# Designing a nanobody against a bacterial peptidyl-prolyl cis-trans isomerase

The target is a bacterial peptidyl-prolyl cis-trans isomerase.

Target sequence: MEETDSGLFIQVLQGGSGPPAGYGDEMGVHYTVWLPNGSKVDSSHDHDPPEPYPLILGSTSLIDGWVEGVTGMRMGERRKLVLPYDLAYGTEGRPPAIPAYSPLVFEVELADHIPAGEG

Starting nanobody, numbered sequentially along the chain: QVQLVESGGGLVQSGDSLRLSCTASGRFFHLYWMGWYRQAPGKRRELVADILNDGTTIYADSVKGRFTISRDNTKDTVYLQMNSLKPEDTAVYYCNAQPIAQREGYWGKGTQVTVSS

Co-folded model of the target and the binder:
């Protein structure tokens, strides 16, 4: 697992294929998120239906750790991300599920990808 | 992207019940953490109740035992059942939808609840 200049930790768990995700791309991202103590907060795989989270990179107002953490992903790629609180929900958190000053652990998978200009 | 429309507010007497509804437009309701907040005149907006995707609920102390939040993902709707209403519950009630990956959530325009003694 490697720390980036922002303090984000990234580990590629499974490589993907095709073009890397960039700004302007439409993406569908499956995720699981945990608190640092290992408690699972949410997972897109557990929803009914289990759909990936839809976003447009650069347009959707993502938390900073996701902006950095999903950029460059290829279709089918899976990553583990460890977000310090500044790259997640900051000093306020999102109570009650995410406390103030909470780091977050994500596992993300790029499940849908439409590069900009293909639609 | 997401519009939230609250309904069910009104003028009621102390001790009455009301049920608020909030319907989300667009897709992917099942991805959102949903909540109700309220703001009385001269006060800050405060949490009333949250409901997460796994059904976990959290309530403000002032409403515990009287209010119940629920959601129906087949109707893209979150509800707030408000029992034993008090004049102190008078406020504009706002629906909130929070996607996990976004810093800011979505808010409805609010519905007025007025409880007279």
């Amino acid at each position: 697992m490697e720390e980036t200049d922002s303090g984000l930790f990234i580990q590629v768990l499974q490589g993907g294929s095709g073009p890397p995700a960039g700004y302007g791309d439409e993406m569908g991202v499956h995720y699981t998120v945990w608190l640092p103590n290992g408690s699972k907060v949410d997972s897109s795989h557990d929803h009914d239906p289990p759909e990936p989270y839809p976003l447009i990179l650069g347009s959707t107002s993502l938390i900073d750790g996701w902006v950095e953490g999903v950029t460059g992903m290829r279709m089918g790629e899976r990553r583990k991300l460890v977000l310090p609180y500044d790259l997640a929900y900051g000093t306020e958190g999102r109570p009650p599920a995410i406390p103030a000053y909470s780091p977050l652990v994500f596992e993300v998978e790029l499940a849908d990808h439409i590069p900009a200009g293909e639609g | 992207q997401v519009q939230l429309v609250e309904s069910g507010g009104g003028l009621v007497q102390s001790g009455d019940s009301l049920r608020l509804s909030c319907t989300a437009s667009g897709r992917f309701f099942h991805l959102y953490w949903m909540g109700w907040y309220r703001q009385a005149p001269g006060k800050r907006r405060e949490l009333v109740a949250d409901i997460l995707n796994d059904g976990t609920t959290i309530y403000a102390d002032s409403v515990k035992g009287r209010f119940t939040i629920s959601r129906d993902n087949t109707k893209d709707t979150v509800y707030l059942q408000m029992n034993s209403l008090k004049p102190e519950d008078t406020a504009v009630y706002y629906c909130n939808a929070q996607p996990i990956a976004q810093r800011e959530g979505y808010w409805g325009k609010g519905t007025q609840v007025t409880v007279s003694s």

Every structure and binding outcome here is a computational prediction, not a measurement.

## Proline 99 to leucine

This CDR3 swap gives a mutant that is expected to be a weaker binder than the starting design. Leucine lies against the target's Tyr53 just as proline does, while elsewhere the binder's Trp33 loses its hydrogen bond to the target's Asp42. Proline's ring restricts the backbone, so it may help hold the loop in shape. The starting sequence remains the working design.

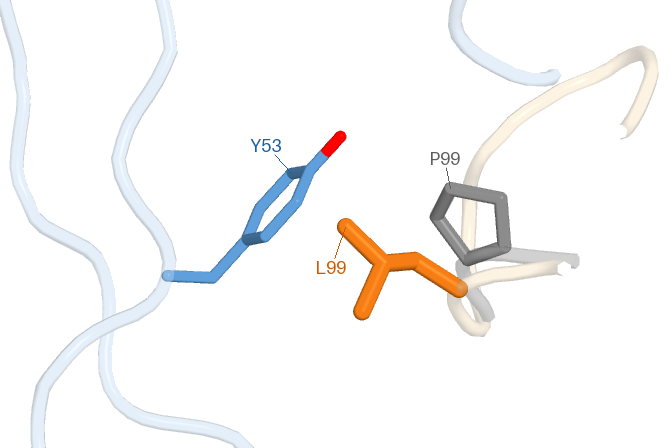
Proline 99 to leucine beside the target's Tyr53, with the old side chain gray, the new one orange and target residues blue. Only one of the repeated predictions is pictured each time, with dashes for its possible hydrogen bonds; the discussion ignores those that don't recur across predictions.

## Aspartate 50 to leucine and glutamine 98 to leucine

With these swaps in CDR2 and CDR3, the nanobody is expected to be a weaker binder. The binder's Asp50 forms a salt bridge with the target's Arg94, whereas Leu50 finds no lasting partner. Leu98 still rests against that arginine, as glutamine does. The lost charge pair is a plausible cause, though the two swaps cannot be separated.

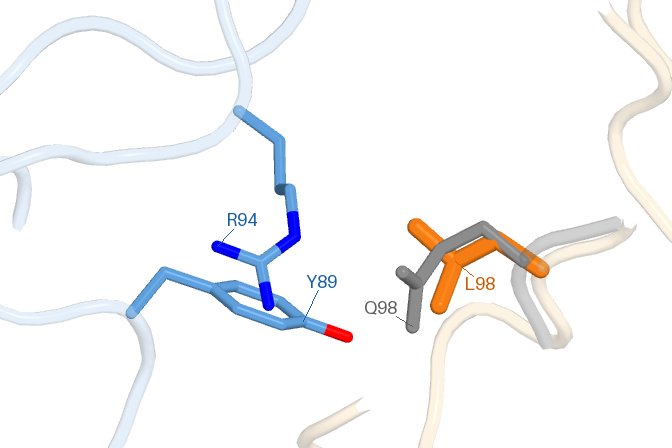
Glutamine 98 to leucine near the target's Tyr89 and Arg94.

## Arginine 103 to serine

A weaker binder is expected from this CDR3 swap. Serine keeps the backbone hydrogen bond to the target's Ser61, adds a second bond to that residue and touches Ile63. It gives up arginine's hydrogen bond to the backbone of the target's Ala88, which suggests that reach or positive charge matters more here than extra nearby contacts.

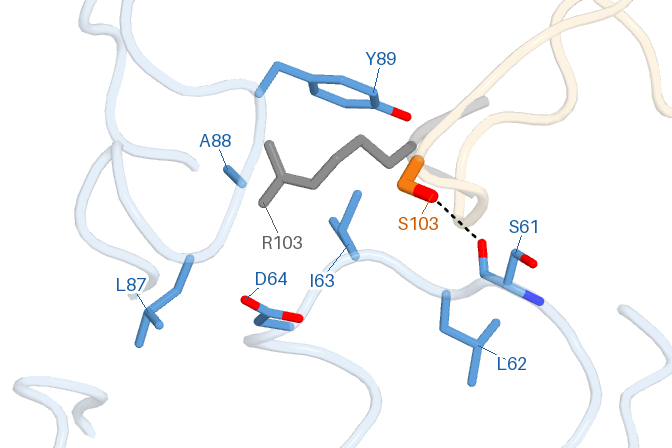
Arginine 103 to serine among the target's Ser61, Ile63, Asp64 and Ala88.

## Aspartate 50 to arginine and leucine 52 to alanine

This CDR2 double mutant is also expected to be a weaker binder. Arg50 reaches the backbone of the target's Pro95 and leans on Pro96, but the salt bridge to Arg94 is gone, and two positive charges now sit close together. Neither leucine nor alanine at binder position 52 holds a stable contact, so that swap's share is unclear.

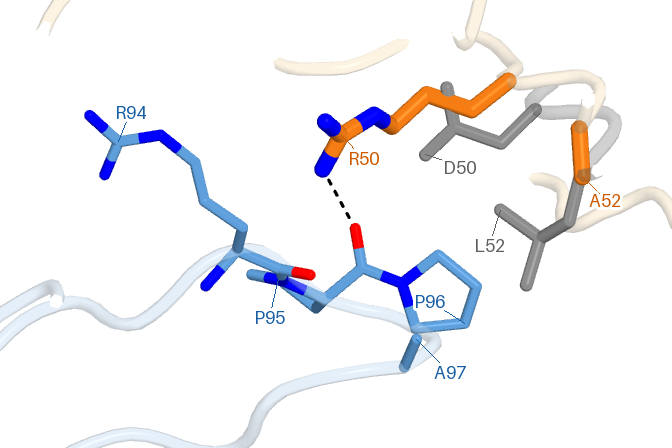
Aspartate 50 to arginine and leucine 52 to alanine by the target's Arg94, Pro95 and Pro96.

## Phenylalanine 28 to tyrosine and leucine 31 to isoleucine

Together, these CDR1 swaps are expected to make a stronger binder. Tyr28 keeps an aromatic ring on the target's Pro54. Ile31 contacts only the target's Tyr53, where leucine also reaches His47 and Pro54. Nearby, the binder's His30 shifts its packing from the target's Glu51 to Asp48. These contacts do not readily explain the gain. Both swaps enter the working design.

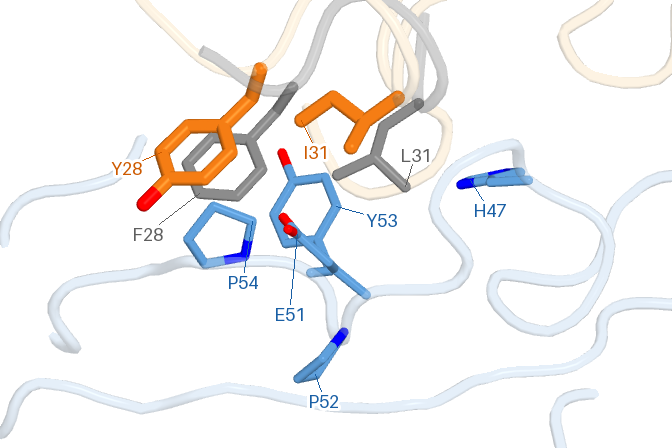
Phenylalanine 28 to tyrosine and leucine 31 to isoleucine near the target's His47, Tyr53 and Pro54.

## Arginine 103 to aspartate

Reversing this CDR3 charge is expected to give a weaker binder. In the current working design, Arg103 forms a salt bridge with the target's Asp64. Aspartate keeps the hydrogen bonds to the target's Ser61 and packs along Ser61, Leu62 and Ile63, but it cannot pair with another acid. As with serine, the missing positive charge is a likely cost.

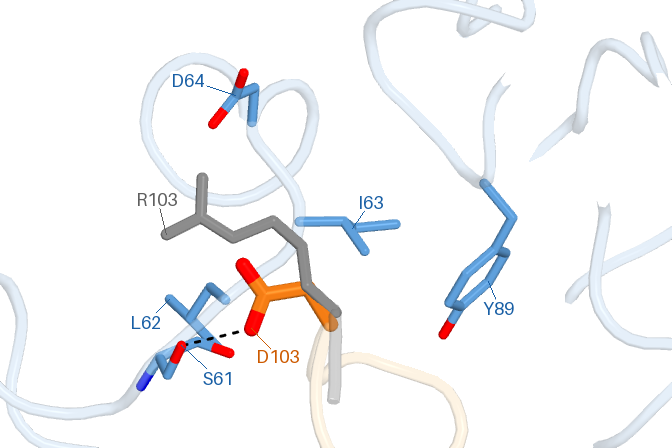
Arginine 103 to aspartate beside the target's Ser61 to Asp64.

## Histidine 30 to leucine and glutamine 102 to isoleucine

This mutant, altered in CDR1 and CDR3, is expected to be a far weaker binder. In the working design, His30 touches the target's Asp48 and Pro49 and hydrogen bonds to Glu51, while Gln102 hydrogen bonds to the target's Tyr53. Neither hydrocarbon side chain can make such bonds. The mutant has no reliably predicted placement on the target, so its contacts are unknown.

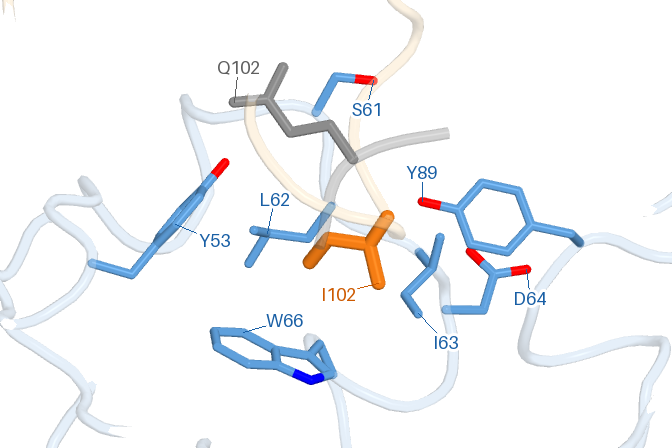
Glutamine 102 to isoleucine, overlaid on the working design's pose, near the target's Tyr53, Ser61 and Tyr89.

## Proline 99 to leucine and alanine 101 to histidine

The expectation for this CDR3 pair is a weaker binder. Ala101 sits against the target's Tyr53 and Trp66, with a backbone hydrogen bond to Ile63. Histidine keeps all this and also reaches the target's Tyr31 and Phe106, while Leu99 preserves proline's contacts. A polar ring may fit poorly among these aromatics, but Leu99 is unfavorable by itself in the starting design and could account for the result.

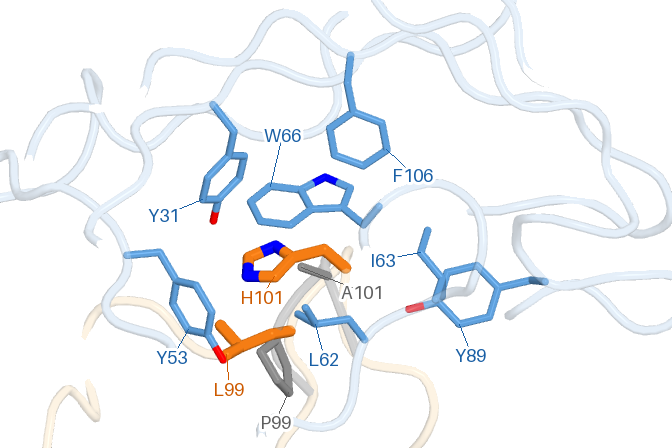
Proline 99 to leucine and alanine 101 to histidine among the target's Tyr31, Tyr53, Trp66 and Phe106.

## Isoleucine 31 to asparagine and arginine 103 to leucine

These swaps in CDR1 and CDR3 are expected to yield a weaker binder. Asn31 leaves the target's Tyr53 and hydrogen bonds to His47. Leu103 touches only the target's Tyr89, losing both the bonds to Ser61 and the salt bridge to Asp64. That fits the other replacements of Arg103, although the lost hydrophobic contact at binder position 31 may contribute.

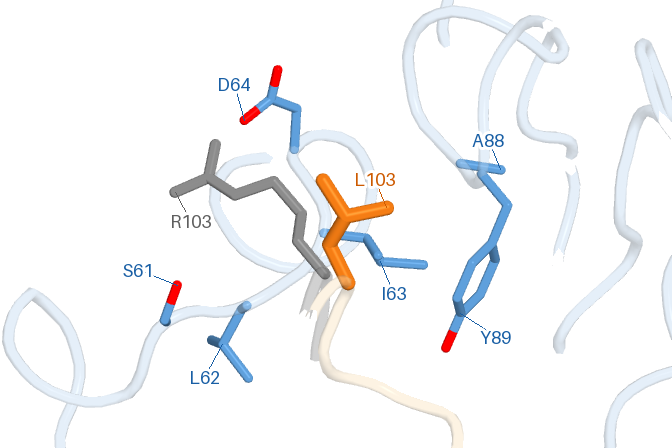
Arginine 103 to leucine near the target's Ser61, Asp64 and Tyr89.

## Histidine 30 to isoleucine and asparagine 53 to serine

A much weaker binder is expected when these CDR1 and CDR2 swaps are combined. Ile30 retains contact with the target's Asp48 but loses Pro49 and the hydrogen bond to Glu51. Ser53 stays against the target's His47 and gains hydrogen bonds to it and to Asp42. Both mutants lacking His30 fare very poorly, suggesting that this acidic loop prefers a polar partner, though neither isolates the swap.

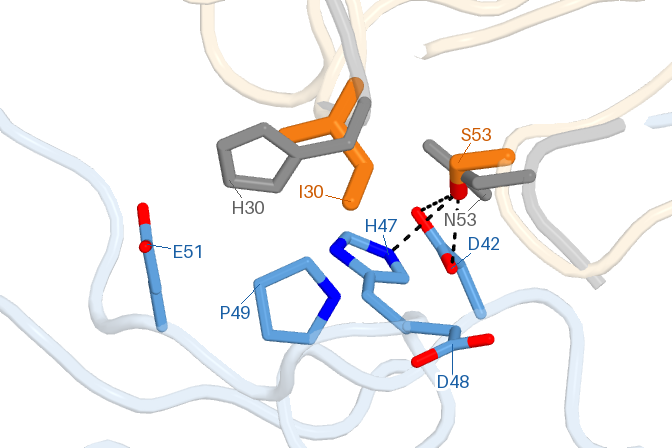
Histidine 30 to isoleucine and asparagine 53 to serine along the target's Asp42, His47, Asp48, Pro49 and Glu51.

## Isoleucine 58 to phenylalanine

This single CDR2 swap is expected to produce a stronger binder. Both side chains rest on the target's Pro96, but a flat aromatic face is well suited to stacking on a proline ring, which may explain the gain. The gain comes even though the binder's Trp33 loses its hydrogen bond to the target's Asp42. Phe58 joins the working design.

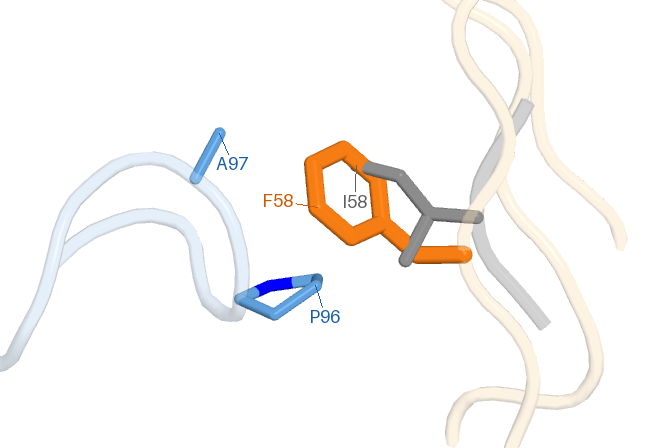
Isoleucine 58 to phenylalanine against the target's Pro96 and Ala97.

## Leucine 52 to glycine and alanine 101 to glycine

With glycines in CDR2 and CDR3, the mutant is expected to be a weaker binder. Leu52 only grazes the target's Val41, so little direct contact is lost there. Gly101 keeps the backbone bond to the target's Ile63 and gains one to Tyr89, but has no methyl group to set against Tyr53 and Trp66. The empty space and looser loops could both be costly.

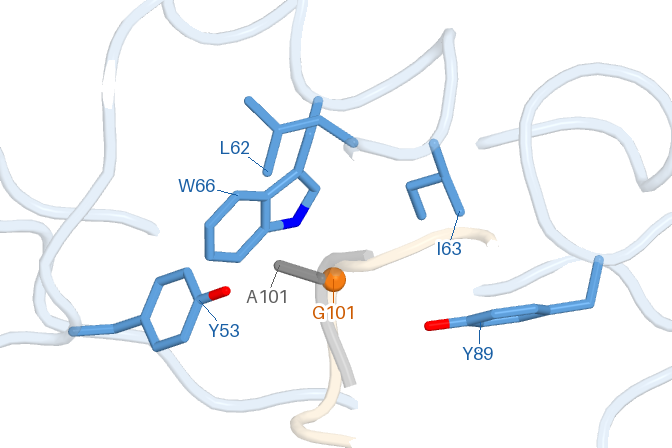
Alanine 101 to glycine near the target's Tyr53, Ile63, Trp66 and Tyr89.

## Asparagine 53 to lysine and phenylalanine 58 to tyrosine

These two CDR2 swaps are expected to make a far weaker binder. Lys53 still touches the target's His47 but lacks asparagine's hydrogen bond to it, and forms no salt bridge with the nearby aspartates. Tyr58 stays on the target's Pro96. Such modest contact changes leave the size of the drop unexplained.

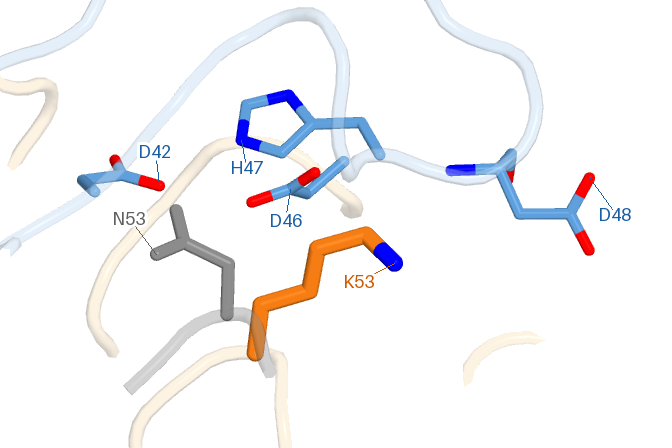
Asparagine 53 to lysine beside the target's Asp42, Asp46, His47 and Asp48.

## Tryptophan 33 to phenylalanine and asparagine 53 to proline

Here, with swaps in CDR1 and CDR2, a stronger binder is expected. Phe33 keeps tryptophan's contacts with the target's Val41 and Arg94, gives up Ala97 and Ile98, and touches Asp42. Pro53 rests on the target's His47 without asparagine's hydrogen bond, so that bond appears dispensable. The binder's Gln98 also gains a hydrogen bond to the target's Arg94. A smaller ring may fit better, or proline may steady CDR2, but neither is tested alone. The working design takes both swaps.

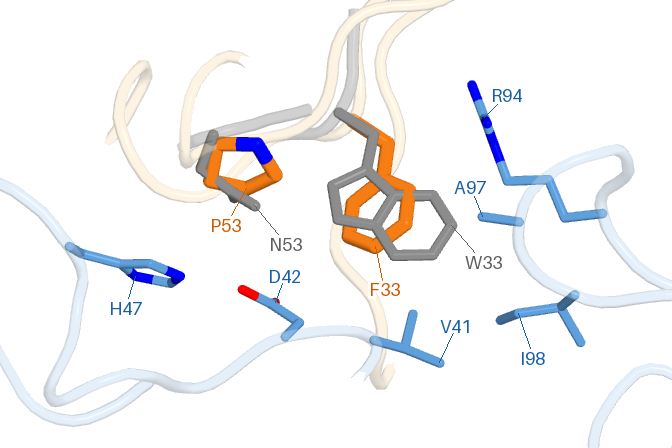
Tryptophan 33 to phenylalanine and asparagine 53 to proline near the target's Val41, Asp42, His47 and Arg94.

## Phenylalanine 33 to glutamine

On its own, this CDR1 swap is expected to give a far weaker binder. Glutamine leaves the target's Val41 and Asp42 and only brushes Arg94 and Pro95. The binder's Asp50 and Asn96 also lose their salt bridge and hydrogen bond to that arginine. An aromatic ring here probably holds the target's Arg94 in place for its polar partners.

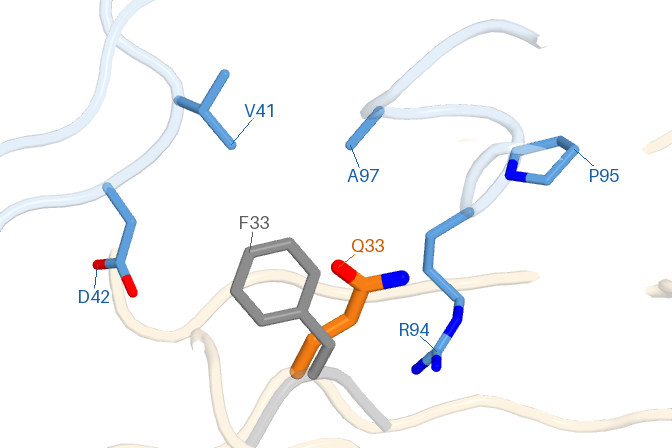
Phenylalanine 33 to glutamine among the target's Val41, Asp42, Arg94 and Pro95.

## Isoleucine 31 to tyrosine and alanine 101 to leucine

Enlarging these CDR1 and CDR3 residues is expected to yield a weaker binder. The binder's Tyr31 adds contacts with the target's Tyr31 and Pro54 and hydrogen bonds to the backbone of Glu51 and Pro52. Leu101 extends to the target's Phe106. Meanwhile the binder's His30, Phe33 and Pro99 each lose a packing partner, so the added bulk may displace its neighbors.

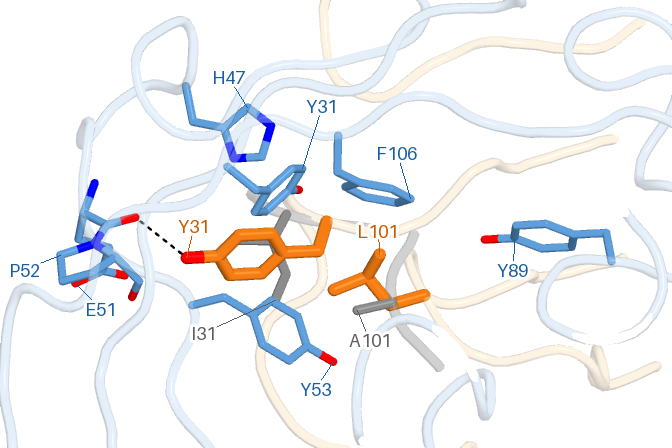
Isoleucine 31 to tyrosine and alanine 101 to leucine near the target's Tyr31, Glu51, Pro52, Tyr53 and Phe106.

## Glutamine 102 to valine

The mutant with this CDR3 swap is expected to be a weaker binder. Valine keeps the backbone bond to the target's Tyr89 but loses the hydrogen bond to Tyr53 and the contact with Thr60. The binder's Ala101 also slips off that Tyr53. This site seems to need glutamine's length and polar tip, consistent with the earlier mutant carrying Ile102.

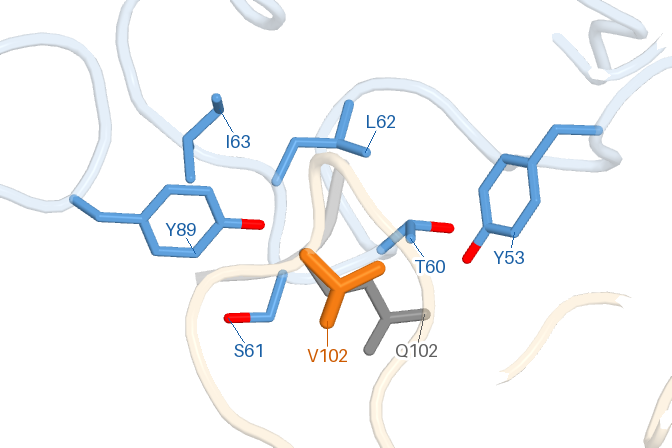
Glutamine 102 to valine near the target's Tyr53, Thr60 and Tyr89.

## Aspartate 50 to glutamate and phenylalanine 58 to leucine

A weaker binder is expected from this CDR2 pair. Glu50 preserves the salt bridge to the target's Arg94 and adds contact with Pro96. Leu58 stays on the target's Pro96 but loses phenylalanine's contact with Ala97. Losing the ring is a plausible cause, given its earlier advantage over isoleucine, though the longer acid may also matter.

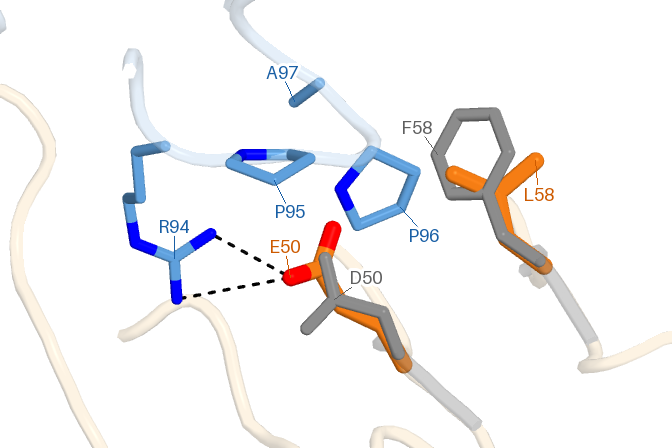
Aspartate 50 to glutamate and phenylalanine 58 to leucine along the target's Arg94 to Ala97.

## The final design and what the target wants

The best design carries five swaps: phenylalanine 28 to tyrosine, leucine 31 to isoleucine, tryptophan 33 to phenylalanine, asparagine 53 to proline and isoleucine 58 to phenylalanine. Its interface is confidently predicted, and it is expected to be a far stronger binder than the starting nanobody.

Final sequence: QVQLVESGGGLVQSGDSLRLSCTASGRYFHIYFMGWYRQAPGKRRELVADILPDGTTFYADSVKGRFTISRDNTKDTVYLQMNSLKPEDTAVYYCNAQPIAQREGYWGKGTQVTVSS

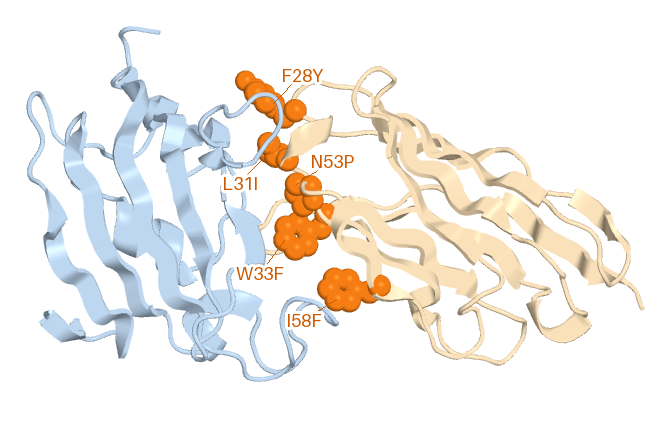
The final complex, with the target pale blue, the binder pale orange and the side chains that differ from the start shown as orange spheres.

In CDR3, the predictions favor the original residues. Pro99, Ile100 and a small Ala101 fit the hydrophobic pocket lined by the target's Tyr31, Val33, Tyr53, Trp66 and Phe106, although Ile100 is never varied. Gln102 offers a polar tip to the target's Tyr53, and Arg103 a positive charge to Asp64.

Around the target's Arg94, they favor an aromatic ring at binder position 33 and an acid at 50, supported by hydrogen bonds from Asn96 and Gln98. The neighboring Pro96 of the target is best served by phenylalanine at binder position 58. Along the target's His47 to Pro54 stretch, the favored binder residues are Tyr28, His30, Ile31 and Pro53, though the evidence for each comes from paired swaps.

The predictions argue against losing the ring at binder position 33, the charges at 50 and 103, or the polar side chains at 30 and 102. Mutants with extra bulk at 31 and 101 also fare worse, so additional contacts alone do not make a stronger predicted binder.